The target is an HPr family phosphocarrier protein from Oscillibacter.

Target sequence: MNRTAVVQISEDQLDRVATGFIKAASGFSSQITITRDGHCINAKSLLGFLSLMRNHGEVELSAEGSDAGEALEALTALLENA

Starting minibinder: SELREYIELLRPMVEFLRRYAGGPEGLAEFKGVDPRKRKLGEALARRVERVKPKASPEIQEILQQGLDEFRAALAAQ

Here is the predicted structure of the unmutated complex.
Amino acid sequence: MNRTAVVQISEDQLDRVATGFIKAASGFSSQITITRDGHCINAKSLLGFLSLMRNHGEVELSAEGSDAGEALEALTALLENA
Amino acid sequence: SELREYIELLRPMVEFLRRYAGGPEGLAEFKGVDPRKRKLGEALARRVERVKPKASPEIQEILQQGLDEFRAALAAQ
Repeated sequence: MNRTAVVQISEDQLDRVATGFIKAASGFSSQITITRDGHCINAKSLLGFLSLMRNHGEVELSAEGSDAGEALEALTALLENA
Repeated sequence: SELREYIELLRPMVEFLRRYAGGPEGLAEFKGVDPRKRKLGEALARRVERVKPKASPEIQEILQQGLDEFRAALAAQ
């Protein structure tokens, strides 16, 4: 039902990943949030994504829904392999 | 990089939404902007609109997506 993962993000990911991440996230039905330093945003929002991805570091991905496991697996892979 | 330079054009709109949009936390979803600030928000959007045609097609698409999200937030209640 609800799944959570912690992911490392590098500064380079803004240039290569932001729109690809948003497109991938939008393909899942789950509610997906990114949390950093107590602030959370909708992972399907470009402007929300940019509000948290200023610097490299750790973020928490959360997904809730019928495809939550698949969503986190795909999205963490995008961020970790970037 | 060119992409990074144009993403920085989106940042004033991001900061605007963080400050003036949404519920008590202001960041979970960009919903509704204080009506008193909508005129300022539209001015920010127009700045991005003026630069957009000068960018490559790929970057224009990214800027348009940011503009669409921003204007949807401005229009919400």

All structures and effects of sequence changes described here are computational predictions, not measurements.

## G32E and A55G

Binder residues G32 and A55 sit in loops, with no lasting target contact. What do G32E and A55G do?

Prediction: Computed binding is essentially unchanged. Neither new residue engages the target, though binder R4 now meets target D15 and binder R11 hydrogen-bonds to target L50's backbone. The starting sequence remains the working design.

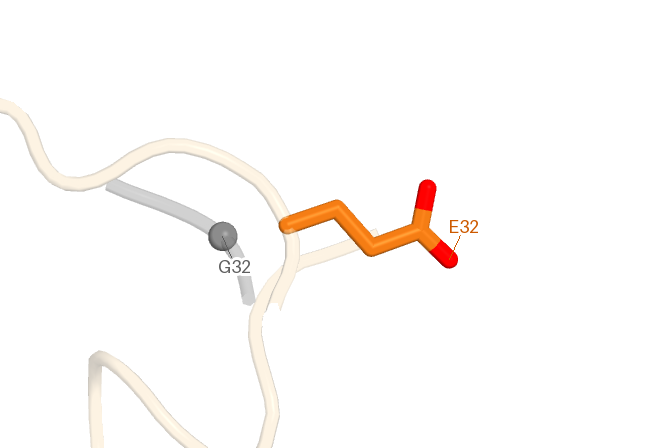
G32E, with the old side chain gray and the new orange; target residues, otherwise blue, are too distant to appear. Here and below, any dashes link polar atoms that lie close in one sampled model; a bond that most other predictions lack is treated as absent in the text.

## R11D, E25V, A28F and E69V

In binder helix 3, E69 hydrogen-bonds to target S45 and the backbone of L46 and L47. Binder R11 lies near target R54, while loop residues E25 and A28 meet target C40. How do R11D, E25V, A28F and E69V fare?

Prediction: Computed binding drops sharply, with no reliable placement of the binder. Valine cannot make glutamate's hydrogen bonds, a plausible cause among the four changes.

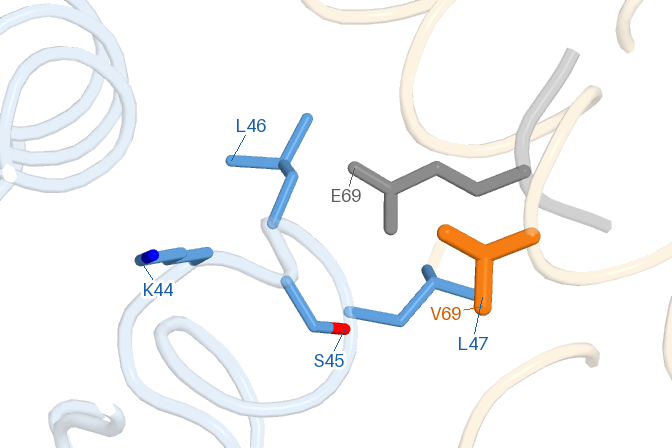
E69V beside target K44, S45, L46 and L47.

## V14F and L27V

Binder V14, in helix 1, rests against target L47 and S51; loop residue L27 grazes target C40 and I41. What follows from V14F and L27V?

Prediction: The variant is expected to bind more weakly. F14 additionally reaches target I41 and G48, but the binder shifts, and its I7 and L10 lose target L50. The ring may be too bulky here.

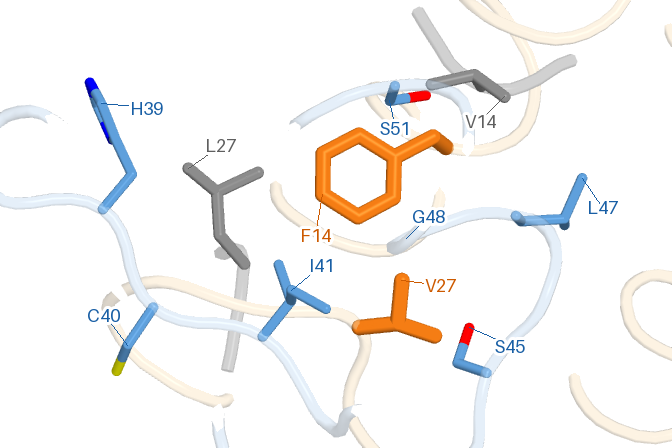
V14F and L27V with target C40, I41, L47, G48 and S51.

## S1A, R11K, F30V and Q65S

Binder Q65, in helix 3, leans on target L46. Binder F30 brushes target S45, R11 neighbors target R54, and S1 makes no contact. What about S1A, R11K, F30V and Q65S?

Prediction: Computed binding goes down. None of the new residues holds a contact, and binder E69 loses its packing against target L46. Serine may be too short to cover that leucine.

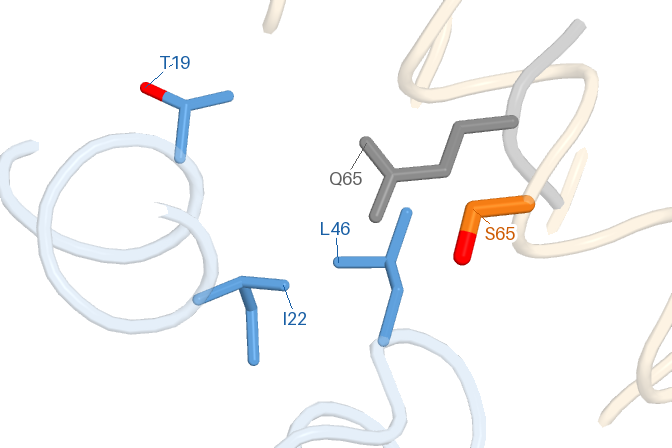
Q65S with target T19, I22 and L46.

## Y6A, P12E, Y20L and A28V

Binder A28 shares a backbone hydrogen bond with target C40, while Y6, P12 and Y20 in helix 1 lie outside the interface. What happens with Y6A, P12E, Y20L and A28V?

Prediction: Computed binding is greatly improved, and this becomes the working design. The C40 bond disappears, and no new residue engages the target. Elsewhere, binder E58 forms a salt bridge with target K23, and binder R11 bonds to target L50's backbone. The benefit seems indirect, and no single substitution can take credit.

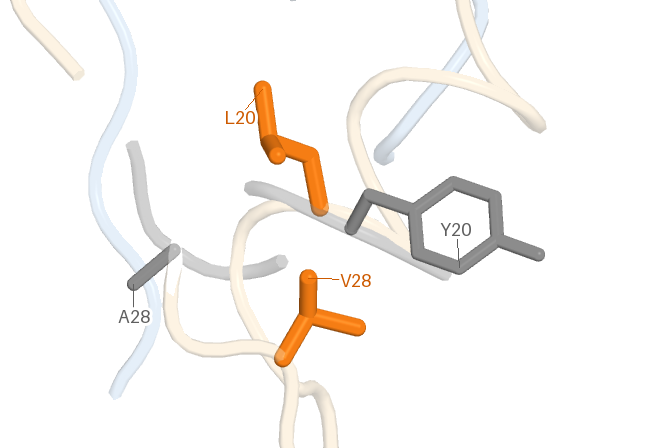
A28V and Y20L, with the old binder overlaid on the new pose and no target residue near enough to draw.

## I7M and E8A

In helix 1, binder I7 now touches target D15, while E8 has no partner. What is the effect of I7M and E8A?

Prediction: The variant is predicted to bind better and becomes the working design. M7 spans target D15, T19 and L50, although binder R11 loses its bond to L50. Methionine's longer, flexible chain probably fits this patch better than branched isoleucine, but E8A may contribute.

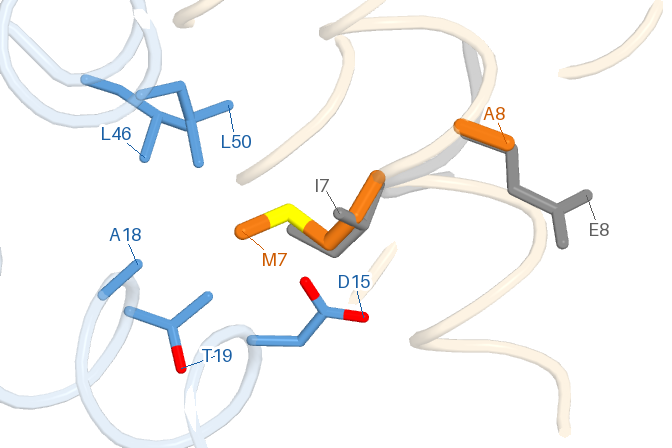
I7M and E8A with target D15, T19 and L50.

## R4E, M7I, M13L and L20Q

Along binder helix 1, R4 skims target D15, M7 covers target D15, T19 and L50, and M13 and L20 lack contacts. Where do R4E, M7I, M13L and L20Q lead?

Prediction: Computed binding falls steeply. I7 misses target T19, and binder L3 loses target D15 and R16, despite new contacts with target L50 and S51. Shorter reach at position 7 and a negative charge near D15 may both matter.

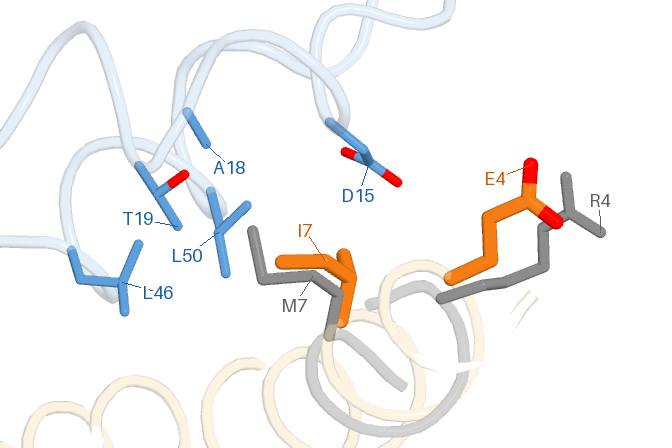
M7I and R4E with target D15, T19 and L50.

## L10R, R18T, G66Y and E69L

Binder L10 nestles among target L46, L47 and L50, and R18 hydrogen-bonds to target S51's backbone. In helix 3, G66 grazes target L47 and E69 bonds to target S45 through L47. What comes of L10R, R18T, G66Y and E69L?

Prediction: These are predicted to destabilize the complex severely, leaving no dependable pose. Charge in a hydrophobic patch, crowding and lost hydrogen bonds are all possible causes.

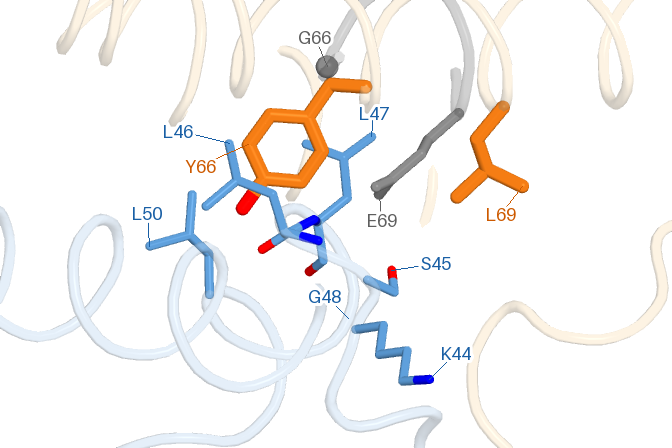
E69L and G66Y overlaid on the earlier design's pose, near target S45, L46 and L47.

## V14R and F70Y

Binder V14 contacts target L47 and S51, while F70 in helix 3 just reaches L47. How does the complex respond to V14R and F70Y?

Prediction: Modelled binding is reduced. R14 keeps S51 but loses L47, binder R18 loses its bond to S51, and Y70 stays peripheral. Charged arginine probably suits the leucine less well than valine does.

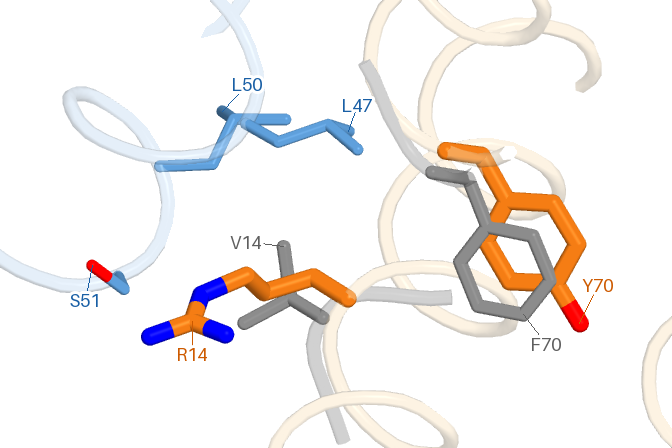
V14R and F70Y with target L47, L50 and S51.

## R18S and G66W

Binder R18 bonds to target S51, and G66 sits lightly against target L47. What do R18S and G66W bring?

Prediction: A much weaker binder is expected. S18 makes no contact. W66 meets target L46 and L47, but binder L10 loses L47 and binder L3 loses target D15 and R16. Tryptophan may wedge the surfaces apart.

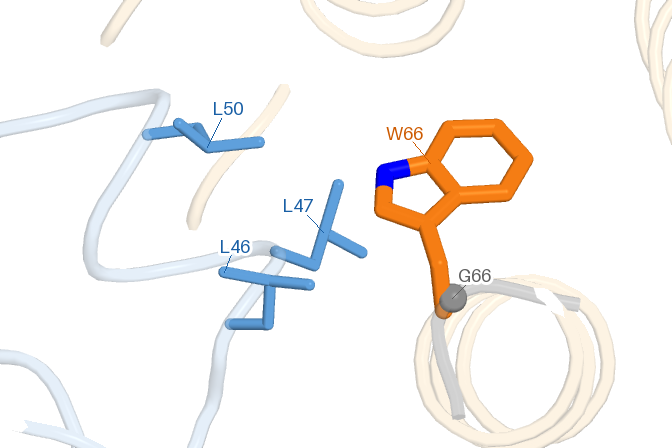
G66W with target L46, L47 and L50.

## L10Y and L17H

In helix 1, binder L10 contacts target L46, L47 and L50, and L17 brushes L47. What changes with L10Y and L17H?

Prediction: The variant is predicted to bind far worse. Y10 trades packing against L47 for a bond to its backbone, while H17 remains marginal. Despite gains elsewhere, binder L3 loses its contacts and M7 loses target L50, suggesting that tyrosine displaces helix 1.

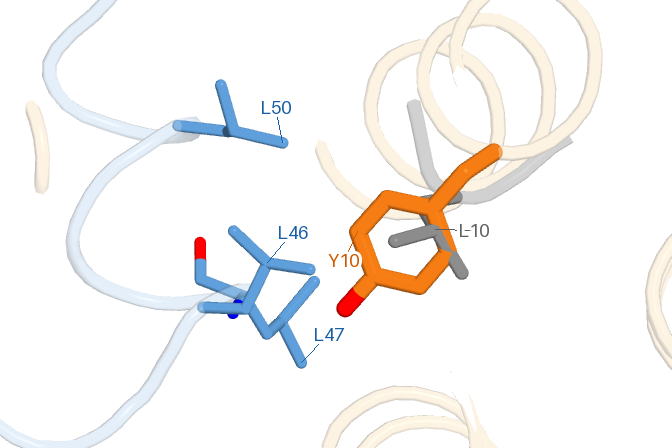
L10Y among target L46, L47 and L50.

## R4E and L17I

Binder R4 and L17 make glancing contact with target D15 and L47, respectively. How do R4E and L17I affect binding?

Prediction: Computed binding declines. The contacts stay the same and do not explain it, though repulsion between binder E4 and target D15 is possible.

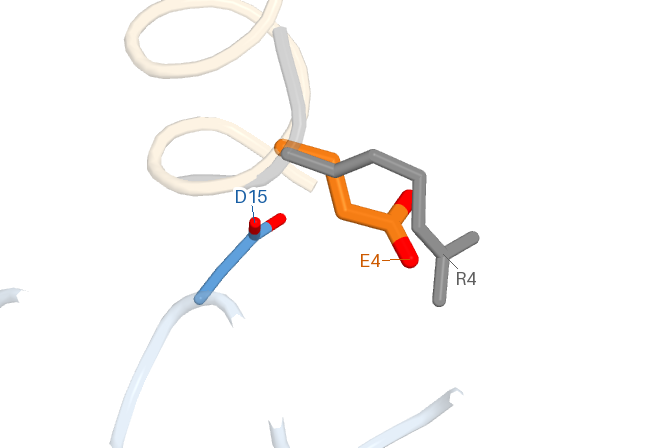
R4E beside target D15.

## L17F, I62M, G66S and E69L

Binder I62, in helix 3, rests on target T19. Binder L17 and G66 skim target L47, and E69 bonds to target S45 through L47. What results from L17F, I62M, G66S and E69L?

Prediction: Modelled binding is greatly reduced. M62 adds target I22, K23 and L46, and S66 bonds to L47's backbone. However, L69 retains only packing against L47, and binder F17 and L3 lose contact. The additions apparently cannot offset the losses, which include glutamate's hydrogen bonds.

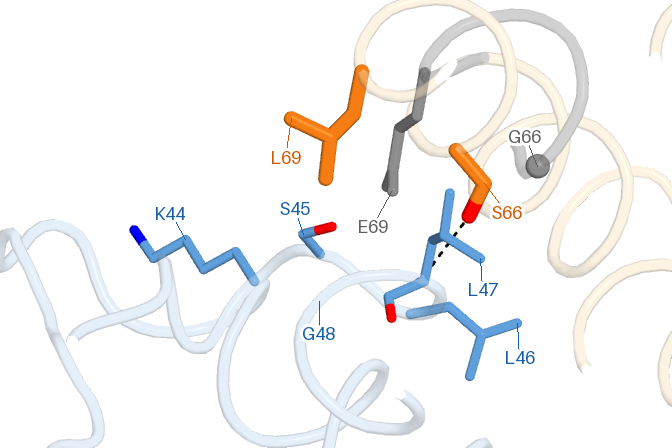
E69L and G66S with target S45, L46, L47 and G48.

## M7I and R18N

Binder M7 spans target D15, T19 and L50, and R18 reaches target S51's backbone. What about M7I with R18N?

Prediction: The pair is predicted to destabilize the complex. I7 loses T19, and N18 only grazes S51. Both side chains may be too short.

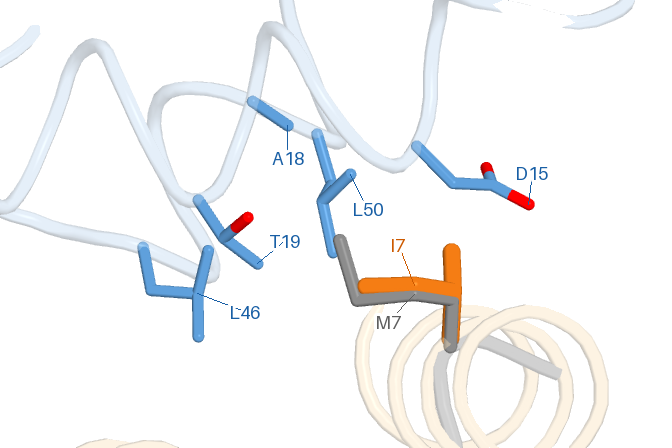
M7I with target D15, T19 and L50.

## G66V and F70I

Binder G66 and F70 both lie at the edge of target L47. How do G66V and F70I fare?

Prediction: Computed binding goes down sharply. V66 presses against target L46 and L47, while I70 makes no contact. Binder L3 disengages and M7 loses target T19, despite a new salt bridge from binder E15 to target R54. Even valine may crowd position 66.

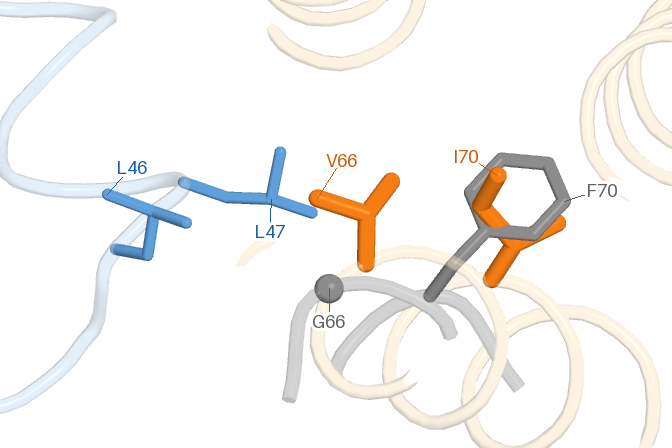
G66V and F70I beside target L46 and L47.

## M7I, P24N, D34P and V51A

Binder M7 touches target D15, T19 and L50, whereas P24 and D34 in loops and V51 in helix 2 lack target contacts. What do M7I, P24N, D34P and V51A do?

Prediction: Weaker binding is expected. I7 again misses T19, consistent with a need for methionine's reach, though the other substitutions could affect the fold.

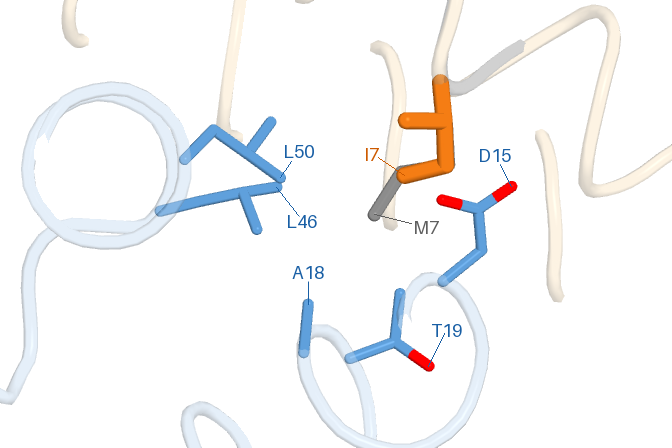
M7I near target D15, A18, T19, L46 and L50.

## What this target wants

The best design carries Y6A, I7M, E8A, P12E, Y20L and A28V, and is predicted to bind far better than the start.

Final sequence: SELREAMALLREMVEFLRRLAGGPEGLVEFKGVDPRKRKLGEALARRVERVKPKASPEIQEILQQGLDEFRAALAAQ

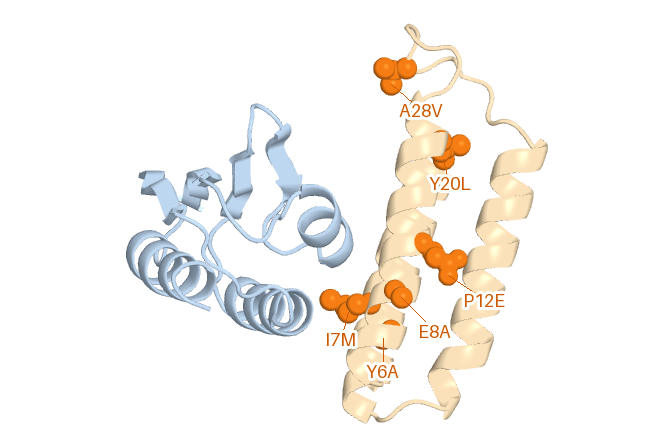
The final complex, with the target pale blue, the binder pale orange and substituted side chains as orange spheres.

The predictions favor moderately sized hydrophobic side chains over target L46, L47 and L50: leucine at binder position 10, valine at 14 and methionine at 7, which also reaches target T19. Binder L3 and I62 extend the surface to target D15, R16 and T19.

Around this patch, they favor long polar side chains. Binder E69 bonds to target S45 and the backbone of L46 and L47, where the start of a helix suits a negative charge. Binder Q65 and R18 bond to the backbone of target K44 and S51, respectively, and binder R11 forms a salt bridge with target D15.

Because substitutions came in groups, individual preferences remain inferences. The predictions favor keeping binder G66 and avoiding aromatic or charged residues at 10 and 14, glutamate at 4, hydrophobic replacements at 69, and shorter side chains at 7, 18 and 65.